The target is the pEK499-p136 HEPN domain-containing protein from Prevotellaceae.

Target sequence: MEIAKEDKVKCFDFLSEFEKTIKPNFGSYNINDDHLSRFLNENKIFLGKTNKADRAKALKSRYYIVFEQTKPCGKDNDVVHHLLRHIRNAIAHGHIIKKGNNKFYIEDMKETGIMTMEGNIAKNEFFLLLEQLKQTRA

Starting binder sequence: MDESIKIQERALKHMKLALEFYKKEKDKEEKDILYQSFLLYFDVVKLMYKEVKNKPSGKKGKEILKKAKELKKEIDKKFNSQ

The two are predicted to dock like this:
């Protein structure tokens, strides 16, 4: 089901902020930020990789996003930036779907159909997560 | 101001930003994402115009749609030339 108009506006604001601010600041975000860690724990949000083990953990979690967290040759990798990039892609391709009144299903994939991100998360926690991720910037 | 007009104005602002980033972007995959984002913003401008066209604010809504169409022509010229 298509997401609400108000949620589309928030998503479009994020798309522009990604291009204006997030993309130029690659390497500035911190996946180990204490505020982010507390937020994830308090809201029972699992962030993981796309491998079988992490997908199994995601199925046991209240909310989750699994995504490709690194490039194969990246040395100074920014996991938060890659998460924000996958979310940007999902929104731009229209791969954010309403599940009931308060939940989103999100996905990103290559043109070949290979999944690079999949997530299940409540709407309010999703938008709060975006803010928490952005605030990990040093 | 009519809520649909506010949404149109935000979408138009996003169209302008996406076009400017599209012009500067050299990576093909990133350019394609910017073009898709632009099209989503344009769709919202068109959708919100349908909400206001028969209201007093319809004049403003038509003005915004005209500006959006001009941006669409500009980005399409660049897209079609690659």
């Amino acid at each position: 089901m298509e997401i609400a108009k108000e949620d589309k506006v928030k998503c479009f604001d994020f798309l522009s902020e990604f291009e204006k601010t997030i993309k130029p600041n690659f390497g500035s975000y911190n996946i180990n930020d204490d505020h982010l860690s507390r937020f994830l724990n308090e809201n029972k949000i699992f962030l993981g990789k796309t491998n079988k083990a992490d997908r199994a953990k995601a199925l046991k979690s209240r909310y989750y996003i699994v995504f490709e967290q690194t490039k194969p040759c990246g040395k100074d990798n920014d996991v938060v930036h890659h998460l924000l990039r996958h979310i940007r892609n999902a929104i731009a391709h229209g791969h954010i779907i309403k599940k009931g009144n308060n939940k989103f299903y999100i996905e990103d994939m290559k043109e070949t159909g290979i999944m690079t991100m999949e997530g299940n998360i409540a709407k309010n926690e999703f938008f709060l997560l975006l803010e928490q991720l952005k605030q990990t910037r040093a | 101001m009519d809520e649909s007009i506010k949404i149109q104005e935000r979408a138009l602002k996003h169209m302008k930003l996406a076009l400017e980033f599209y012009k500067k972007e050299k990576d093909k995959e990133e350019k394609d994402i910017l073009y898709q984002s632009f099209l989503l913003y344009f769709d919202v401008v068109k959708l919100m115009y349908k909400e206001v066209k028969n209201k007093p604010s319809g004049k403003k809504g038509k003005e915004i749609l005209k500006k959006a169409k001009e941006l669409k022509k500009e980005i399409d010229k660049k897209f079609n030339s690659q």

Nothing here is measured: all structures and all effects on binding are computed predictions.

## Mutant 1: Ser81Ala

Ser81, in the binder's third helix, has no steady contact with the target. Carrying Ser81Ala, the binder is predicted to attach about as firmly as before. Alanine makes no lasting contact either, so the target probably has no use for this hydroxyl. The starting design remains the reference, the best design so far.

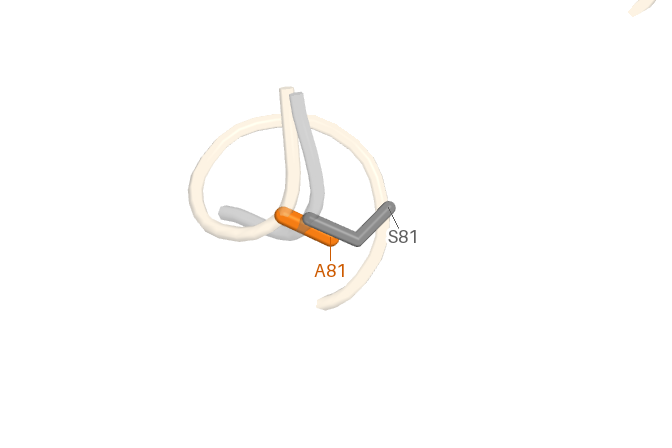
Ser81Ala, with the old side chain gray and the new one orange; target residues, blue in the close-ups, are too distant to appear here. Dashes in these pictures mark polar contacts in a single prediction; some don't hold up in repeat predictions, and the text doesn't count them.

## Mutant 2: Ser37Lys

Ser37, in helix 2, just grazes target Leu15 and Ala92. Versus the reference, Ser37Lys is predicted to bind far worse. The model finds no reliable placement for the binder. A long, charged side chain probably fits poorly where a small one already reaches nonpolar target residues.

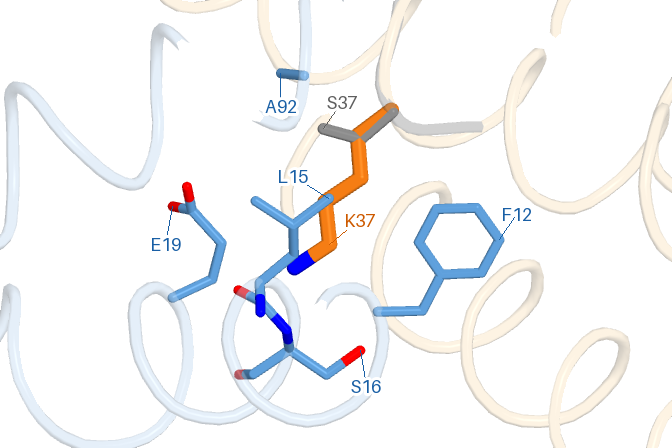
Ser37Lys laid onto the reference pose, with target Phe12, Leu15, Ser16, Glu19 and Ala92.

## Mutant 3: Leu17Glu

Leu17, in helix 1, only brushes target Ser16. Carrying Leu17Glu, the binder is expected to bind better than the reference. The glutamate hydrogen-bonds to target Ser16, lies against target Lys20 and forms a salt bridge with it. A carboxylate seems to suit this polar spot, and may also offset binder Lys13, which now sits near that same lysine. This mutant becomes the reference.

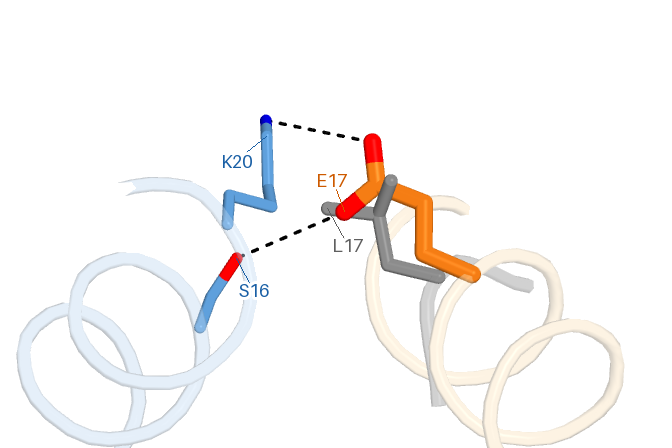
Leu17Glu with target Ser16 and Lys20.

## Mutant 4: positions 17, 33, 36 and 40

Glu17Leu undoes that edit, alongside Ile33Thr, Gln36Asn and Leu40Asn in helix 2. In the reference, Ile33 rests on target Arg88, Asn89, Ala92 and His93, Gln36 on Ala92 and His93, and Leu40 on Phe12.

With these edits, the binder is predicted to attach much less firmly. The salt bridge to target Lys20 is gone, and Thr33 keeps only Arg88 and His93. Asn36 hydrogen-bonds to target His93, and Asn40 to the Ala92 backbone while still touching Phe12. These bonds apparently cannot repay the lost charge pair and nonpolar surface, though no single edit can be blamed.

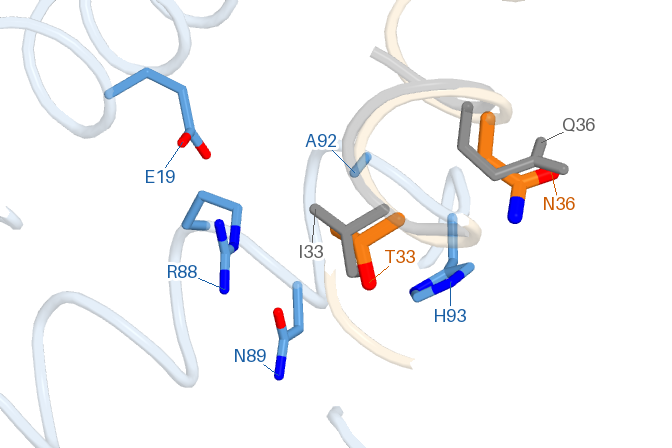
Ile33Thr and Gln36Asn with target Glu19, Arg88, Asn89, Ala92 and His93.

## Mutant 5: Glu17Tyr

Glu17Tyr puts an aromatic ring in place of the binder's link to target Ser16 and Lys20. Versus the reference, it is predicted to bind far worse. Tyrosine still leans on Lys20, but makes neither the salt bridge nor the hydrogen bond to Ser16. As with the original leucine, the missing charge is the likely weakness, and the ring's bulk may add to it.

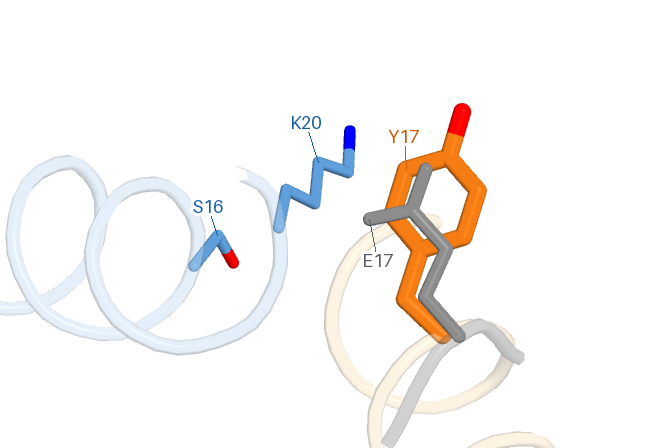
Glu17Tyr with target Ser16 and Lys20.

## Mutant 6: positions 11, 17, 30 and 47

The edits are Ala11Leu, Glu17Trp, Glu30Leu and Leu47Met. Ala11 touches target Phe12, Glu17 engages Ser16 and Lys20, and Leu47 lies against Lys5. Glu30 forms salt bridges with target Lys23 and Arg88, despite the like charge of Glu19 nearby.

Carrying these edits, the binder does far worse than the reference in predicted binding. No trustworthy complex emerges. Removing both carboxylates from a lysine- and arginine-rich surface is a plausible cause, but the effects cannot be separated.

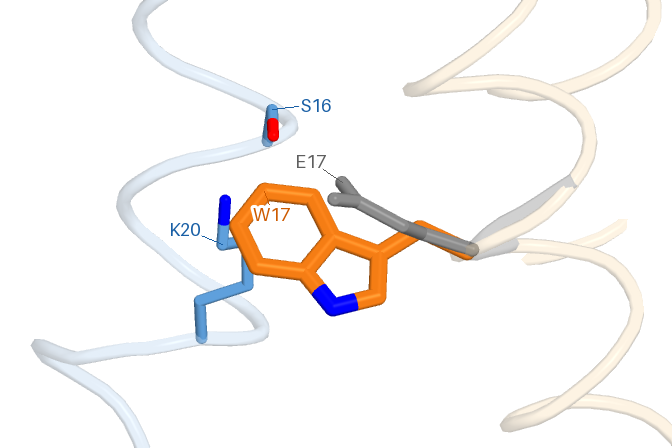
Glu17Trp laid onto the reference pose, with target Ser16 and Lys20.

## Mutant 7: positions 21, 30, 34 and 44

This mutant combines Phe21Asn, Glu30Val, Leu34Phe and Val44Asp. Phe21 covers target Glu19 and Lys20, Glu30 pairs with Lys23 and Arg88, Leu34 meets Glu19, and Val44 touches Phe12.

The binder is expected to attach much less firmly, and its position on the target is uncertain. Valine cannot form the salt bridges, and aspartate would put a charge beside the ring of target Phe12. Either could be costly.

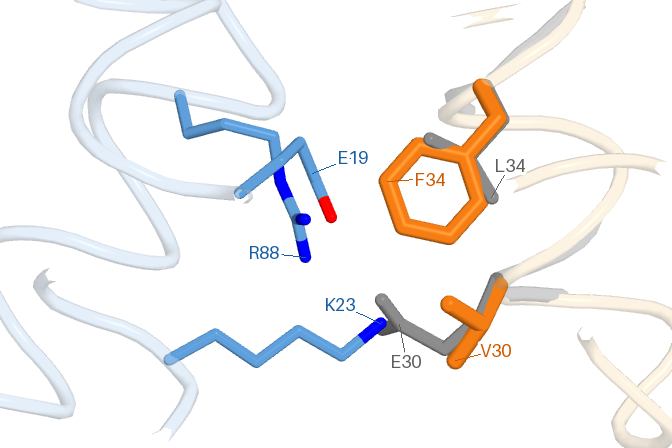
Glu30Val and Leu34Phe laid onto the reference pose, with target Glu19, Lys23 and Arg88.

## Mutant 8: His14Ser

His14, in helix 1, sits against target Phe12 and Ser16 and hydrogen-bonds to Asp13 and Ser16. Versus the reference, His14Ser is predicted to bind better. Serine keeps only the hydrogen bond to target Ser16, and binder Tyr41 now packs against that residue. Removing the ring may let the helices settle more comfortably, though the contacts alone do not explain the gain. This is the new reference.

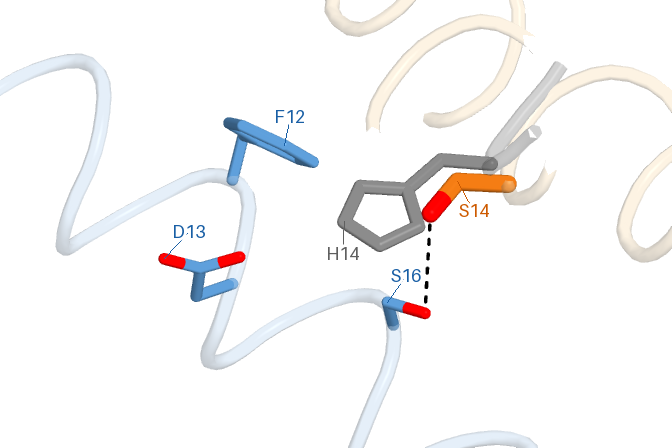
His14Ser with target Phe12, Asp13 and Ser16.

## Mutant 9: positions 17, 30, 36 and 37

Here the edits are Glu17Asn, Glu30Asp, Gln36Met and Ser37Leu. The glutamates pair with target Lys20, Lys23 and Arg88, Gln36 rests on Ala92, and Ser37 skims Leu15 and Ala92.

Carrying them, the binder is predicted to bind far worse than the reference. The model cannot dock it with confidence. Asparagine lacks the charge, aspartate has a shorter reach, and leucine may crowd position 37 as lysine may have done. Which matters most is unresolved.

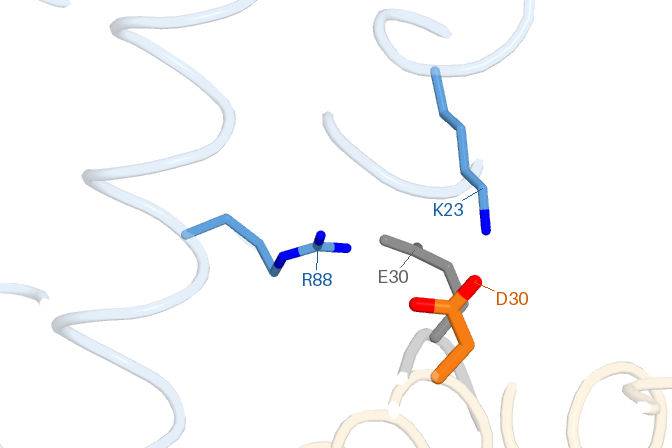
Glu30Asp with target Lys23 and Arg88.

## Mutant 10: positions 14, 17, 21 and 40

Ser14Glu, Glu17Leu, Phe21Lys and Leu40Phe come together. Ser14 hydrogen-bonds to target Ser16, Glu17 pairs with Lys20, Phe21 lies over Glu19 and Lys20, and Leu40 contacts Phe12 and Leu15.

The binder is predicted to attach about as firmly as the reference, which stays. Glu14 keeps the hydrogen bond and packs on target Phe12 and Ser16, while Leu17 has no stable partner. Lys21 forms a salt bridge with target Glu19, and Phe40 spreads across Lys8, Cys11, Phe12, Leu15 and Ile91. These gains probably balance the losses, including the salt bridge at 17.

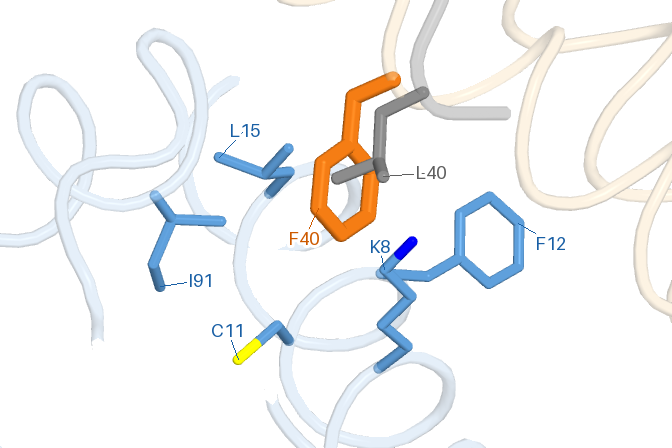
Leu40Phe with target Lys8, Cys11, Phe12, Leu15 and Ile91.

## Mutant 11: positions 14, 17, 21 and 40 again

Ser14Glu, Glu17Leu and Leu40Phe return, now with Phe21Leu replacing the ring over target Glu19 and Lys20. Versus the reference, this set is expected to bind worse.

Phe40 again packs broadly, and Glu14 gains a salt bridge to target Lys20, but Leu21 hardly reaches Glu19. Only position 21 differs from the previous mutant, so lysine outdoes leucine in this setting, probably by pairing with target Glu19.

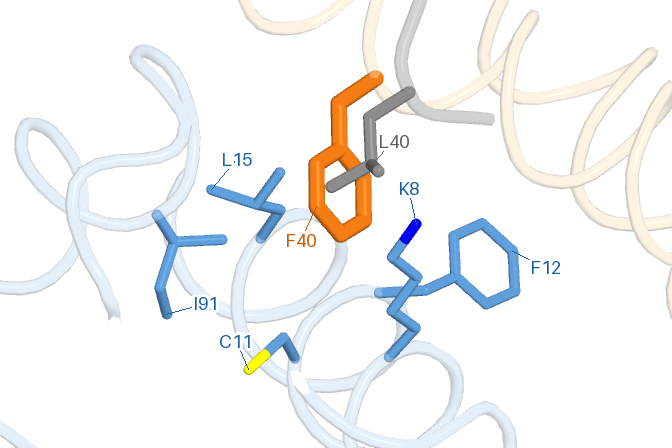
Leu40Phe in this mutant, with target Lys8, Cys11, Phe12, Leu15 and Ile91.

## Mutant 12: positions 7, 21, 40 and 51

The edits are Ile7Gln, Phe21Arg, Leu40Ala and Glu51Ala. Ile7 rests on target Val9, Phe21 on Glu19 and Lys20, and Leu40 on Phe12 and Leu15, while Glu51 forms a salt bridge with Lys5.

Carrying these edits, the binder is predicted to bind worse than the reference. Gln7 scarcely meets target Val9, Arg21 touches Glu19 without a salt bridge, Ala40 keeps only Phe12, and Ala51 loses Lys5. Contact thins at every edited site, so the cost may be shared.

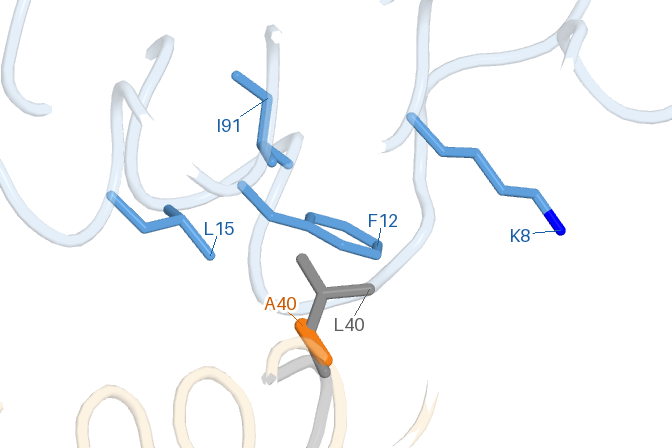
Leu40Ala with target Lys8, Phe12, Leu15 and Ile91.

## Mutant 13: Val44Ile

Val44, in helix 2, packs against target Phe12. Carrying Val44Ile, the binder is expected to attach with roughly equal firmness. Isoleucine also reaches target Lys8 and Val9, and binder Leu40 picks up Ile91. There seems to be room for the extra carbon but little reward, and the reference keeps its valine.

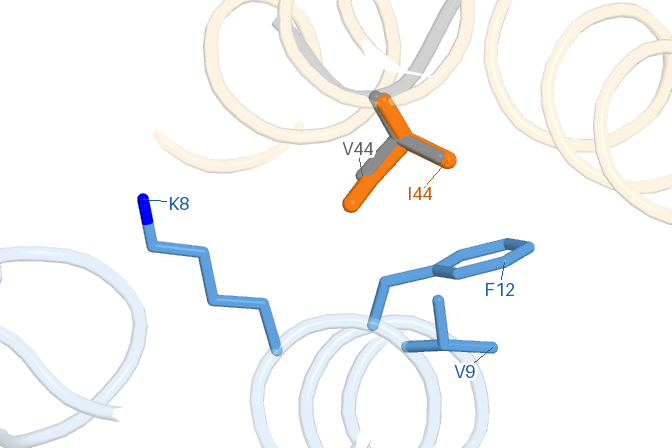
Val44Ile with target Lys8, Val9 and Phe12.

## Mutant 14: positions 11, 33, 40 and 41

This mutant carries Ala11Leu, Ile33Thr, Leu40Phe and Tyr41Phe. Ala11, Leu40 and Tyr41 all touch target Phe12, the latter two also Leu15. Tyr41 additionally packs on target Ser16 and hydrogen-bonds to its backbone, while Ile33 lies on Arg88, Asn89, Ala92 and His93.

Versus the reference, the combination is predicted to bind better. Leu11 stays on target Phe12, and Phe40 covers Lys8, Cys11, Phe12, Leu15 and Ile91. Phe41 keeps its packing without the hydrogen bond, and Thr33 retains only Arg88. Fuller burial of target Phe12, which binder Arg10 and Ser14 now touch too, is the likely benefit, though no edit is isolated. All four pass into the new reference.

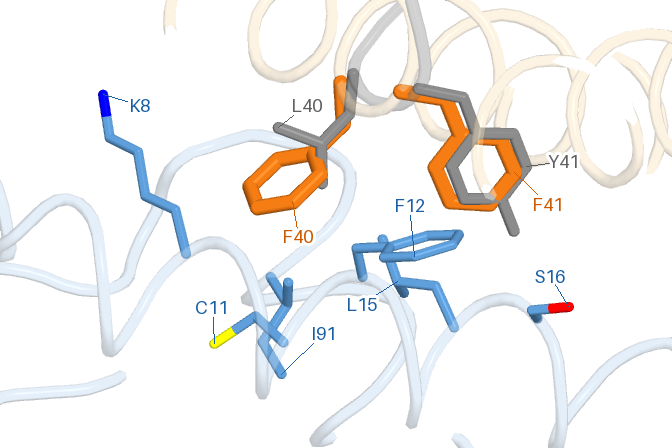
Leu40Phe and Tyr41Phe with target Lys8, Cys11, Phe12, Leu15, Ser16 and Ile91.

## Mutant 15: positions 10, 17, 34 and 36

Next come Arg10Gln, Glu17Tyr, Leu34Ala and Gln36Arg. Arg10 lies on target Phe12 and pairs with Asp13, Glu17 pairs with Lys20, Leu34 touches Glu19, and Gln36 meets Ala92 and His93.

Carrying these edits, the binder is predicted to bind far worse than the reference. No dependable binding arrangement is found. Glu17Tyr was already costly alone, and losing the salt bridge to target Asp13 may compound it.

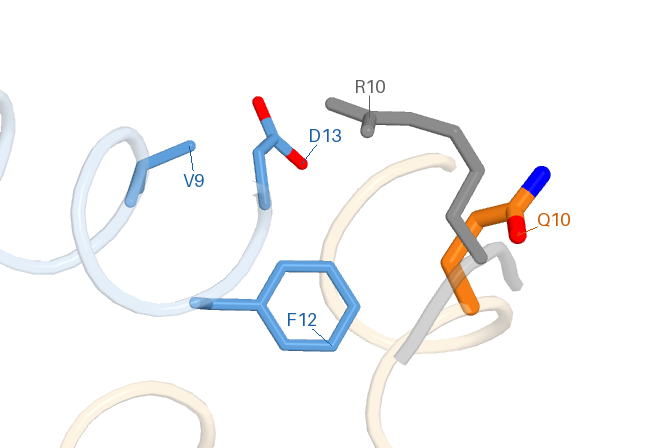
Arg10Gln with target Val9, Phe12 and Asp13.

## Mutant 16: positions 17, 21, 34 and 41

The edits are Glu17Gln, Phe21Trp, Leu34Phe and Phe41Tyr. Glu17 pairs with target Lys20, Phe21 covers Glu19 and Lys20, Leu34 meets Glu19, and Phe41 contacts Phe12, Leu15 and Ser16.

The binder is expected to attach less firmly. Gln17 finds no steady partner, Trp21 and Phe34 touch only target Glu19, and both Tyr41 and binder Ser14 lose Ser16. A new hydrogen bond from binder Asp32 to target His93 apparently cannot offset the looser hold around Ser16 and Lys20.

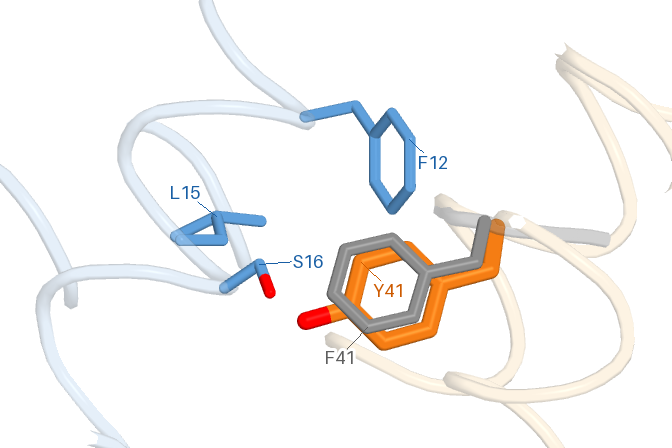
Phe41Tyr with target Phe12, Leu15 and Ser16.

## What the target wants

The best design is mutant 14, with a confidently modelled interface and far better predicted binding than the start. It carries Ala11Leu, His14Ser, Leu17Glu, Ile33Thr, Leu40Phe and Tyr41Phe.

Final sequence: MDESIKIQERLLKSMKEALEFYKKEKDKEEKDTLYQSFLFFFDVVKLMYKEVKNKPSGKKGKEILKKAKELKKEIDKKFNSQ

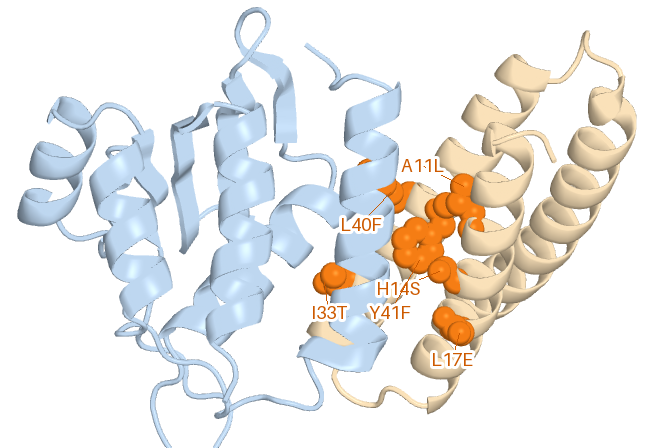
The final complex, with the target pale blue, the binder pale orange and the side chains that differ from the start as orange spheres.

The predictions favor a nonpolar core around target Phe12 and Leu15, supplied by binder Leu11, Phe40 and Phe41, although these were only tested in combinations. Valine and isoleucine serve about equally at binder position 44. Serine is favored over histidine at 14, where it hydrogen-bonds to target Ser16.

Around that core, they favor complementary charges. The clearest case is binder Glu17 opposite target Lys20. The best design also pairs its Arg10 with target Asp13, Glu30 with Lys23 and Arg88, and Glu51 with Lys5. At binder position 21 it keeps phenylalanine over target Glu19 and Lys20, and lysine there outdoes leucine in the one setting compared.

The firmest things to avoid are lysine at binder position 37, which probably needs to stay small, and tyrosine at 17. Replacing Glu30, shrinking residue 40 or putting a charge at 44 also goes with weaker predicted binding, though always alongside other edits.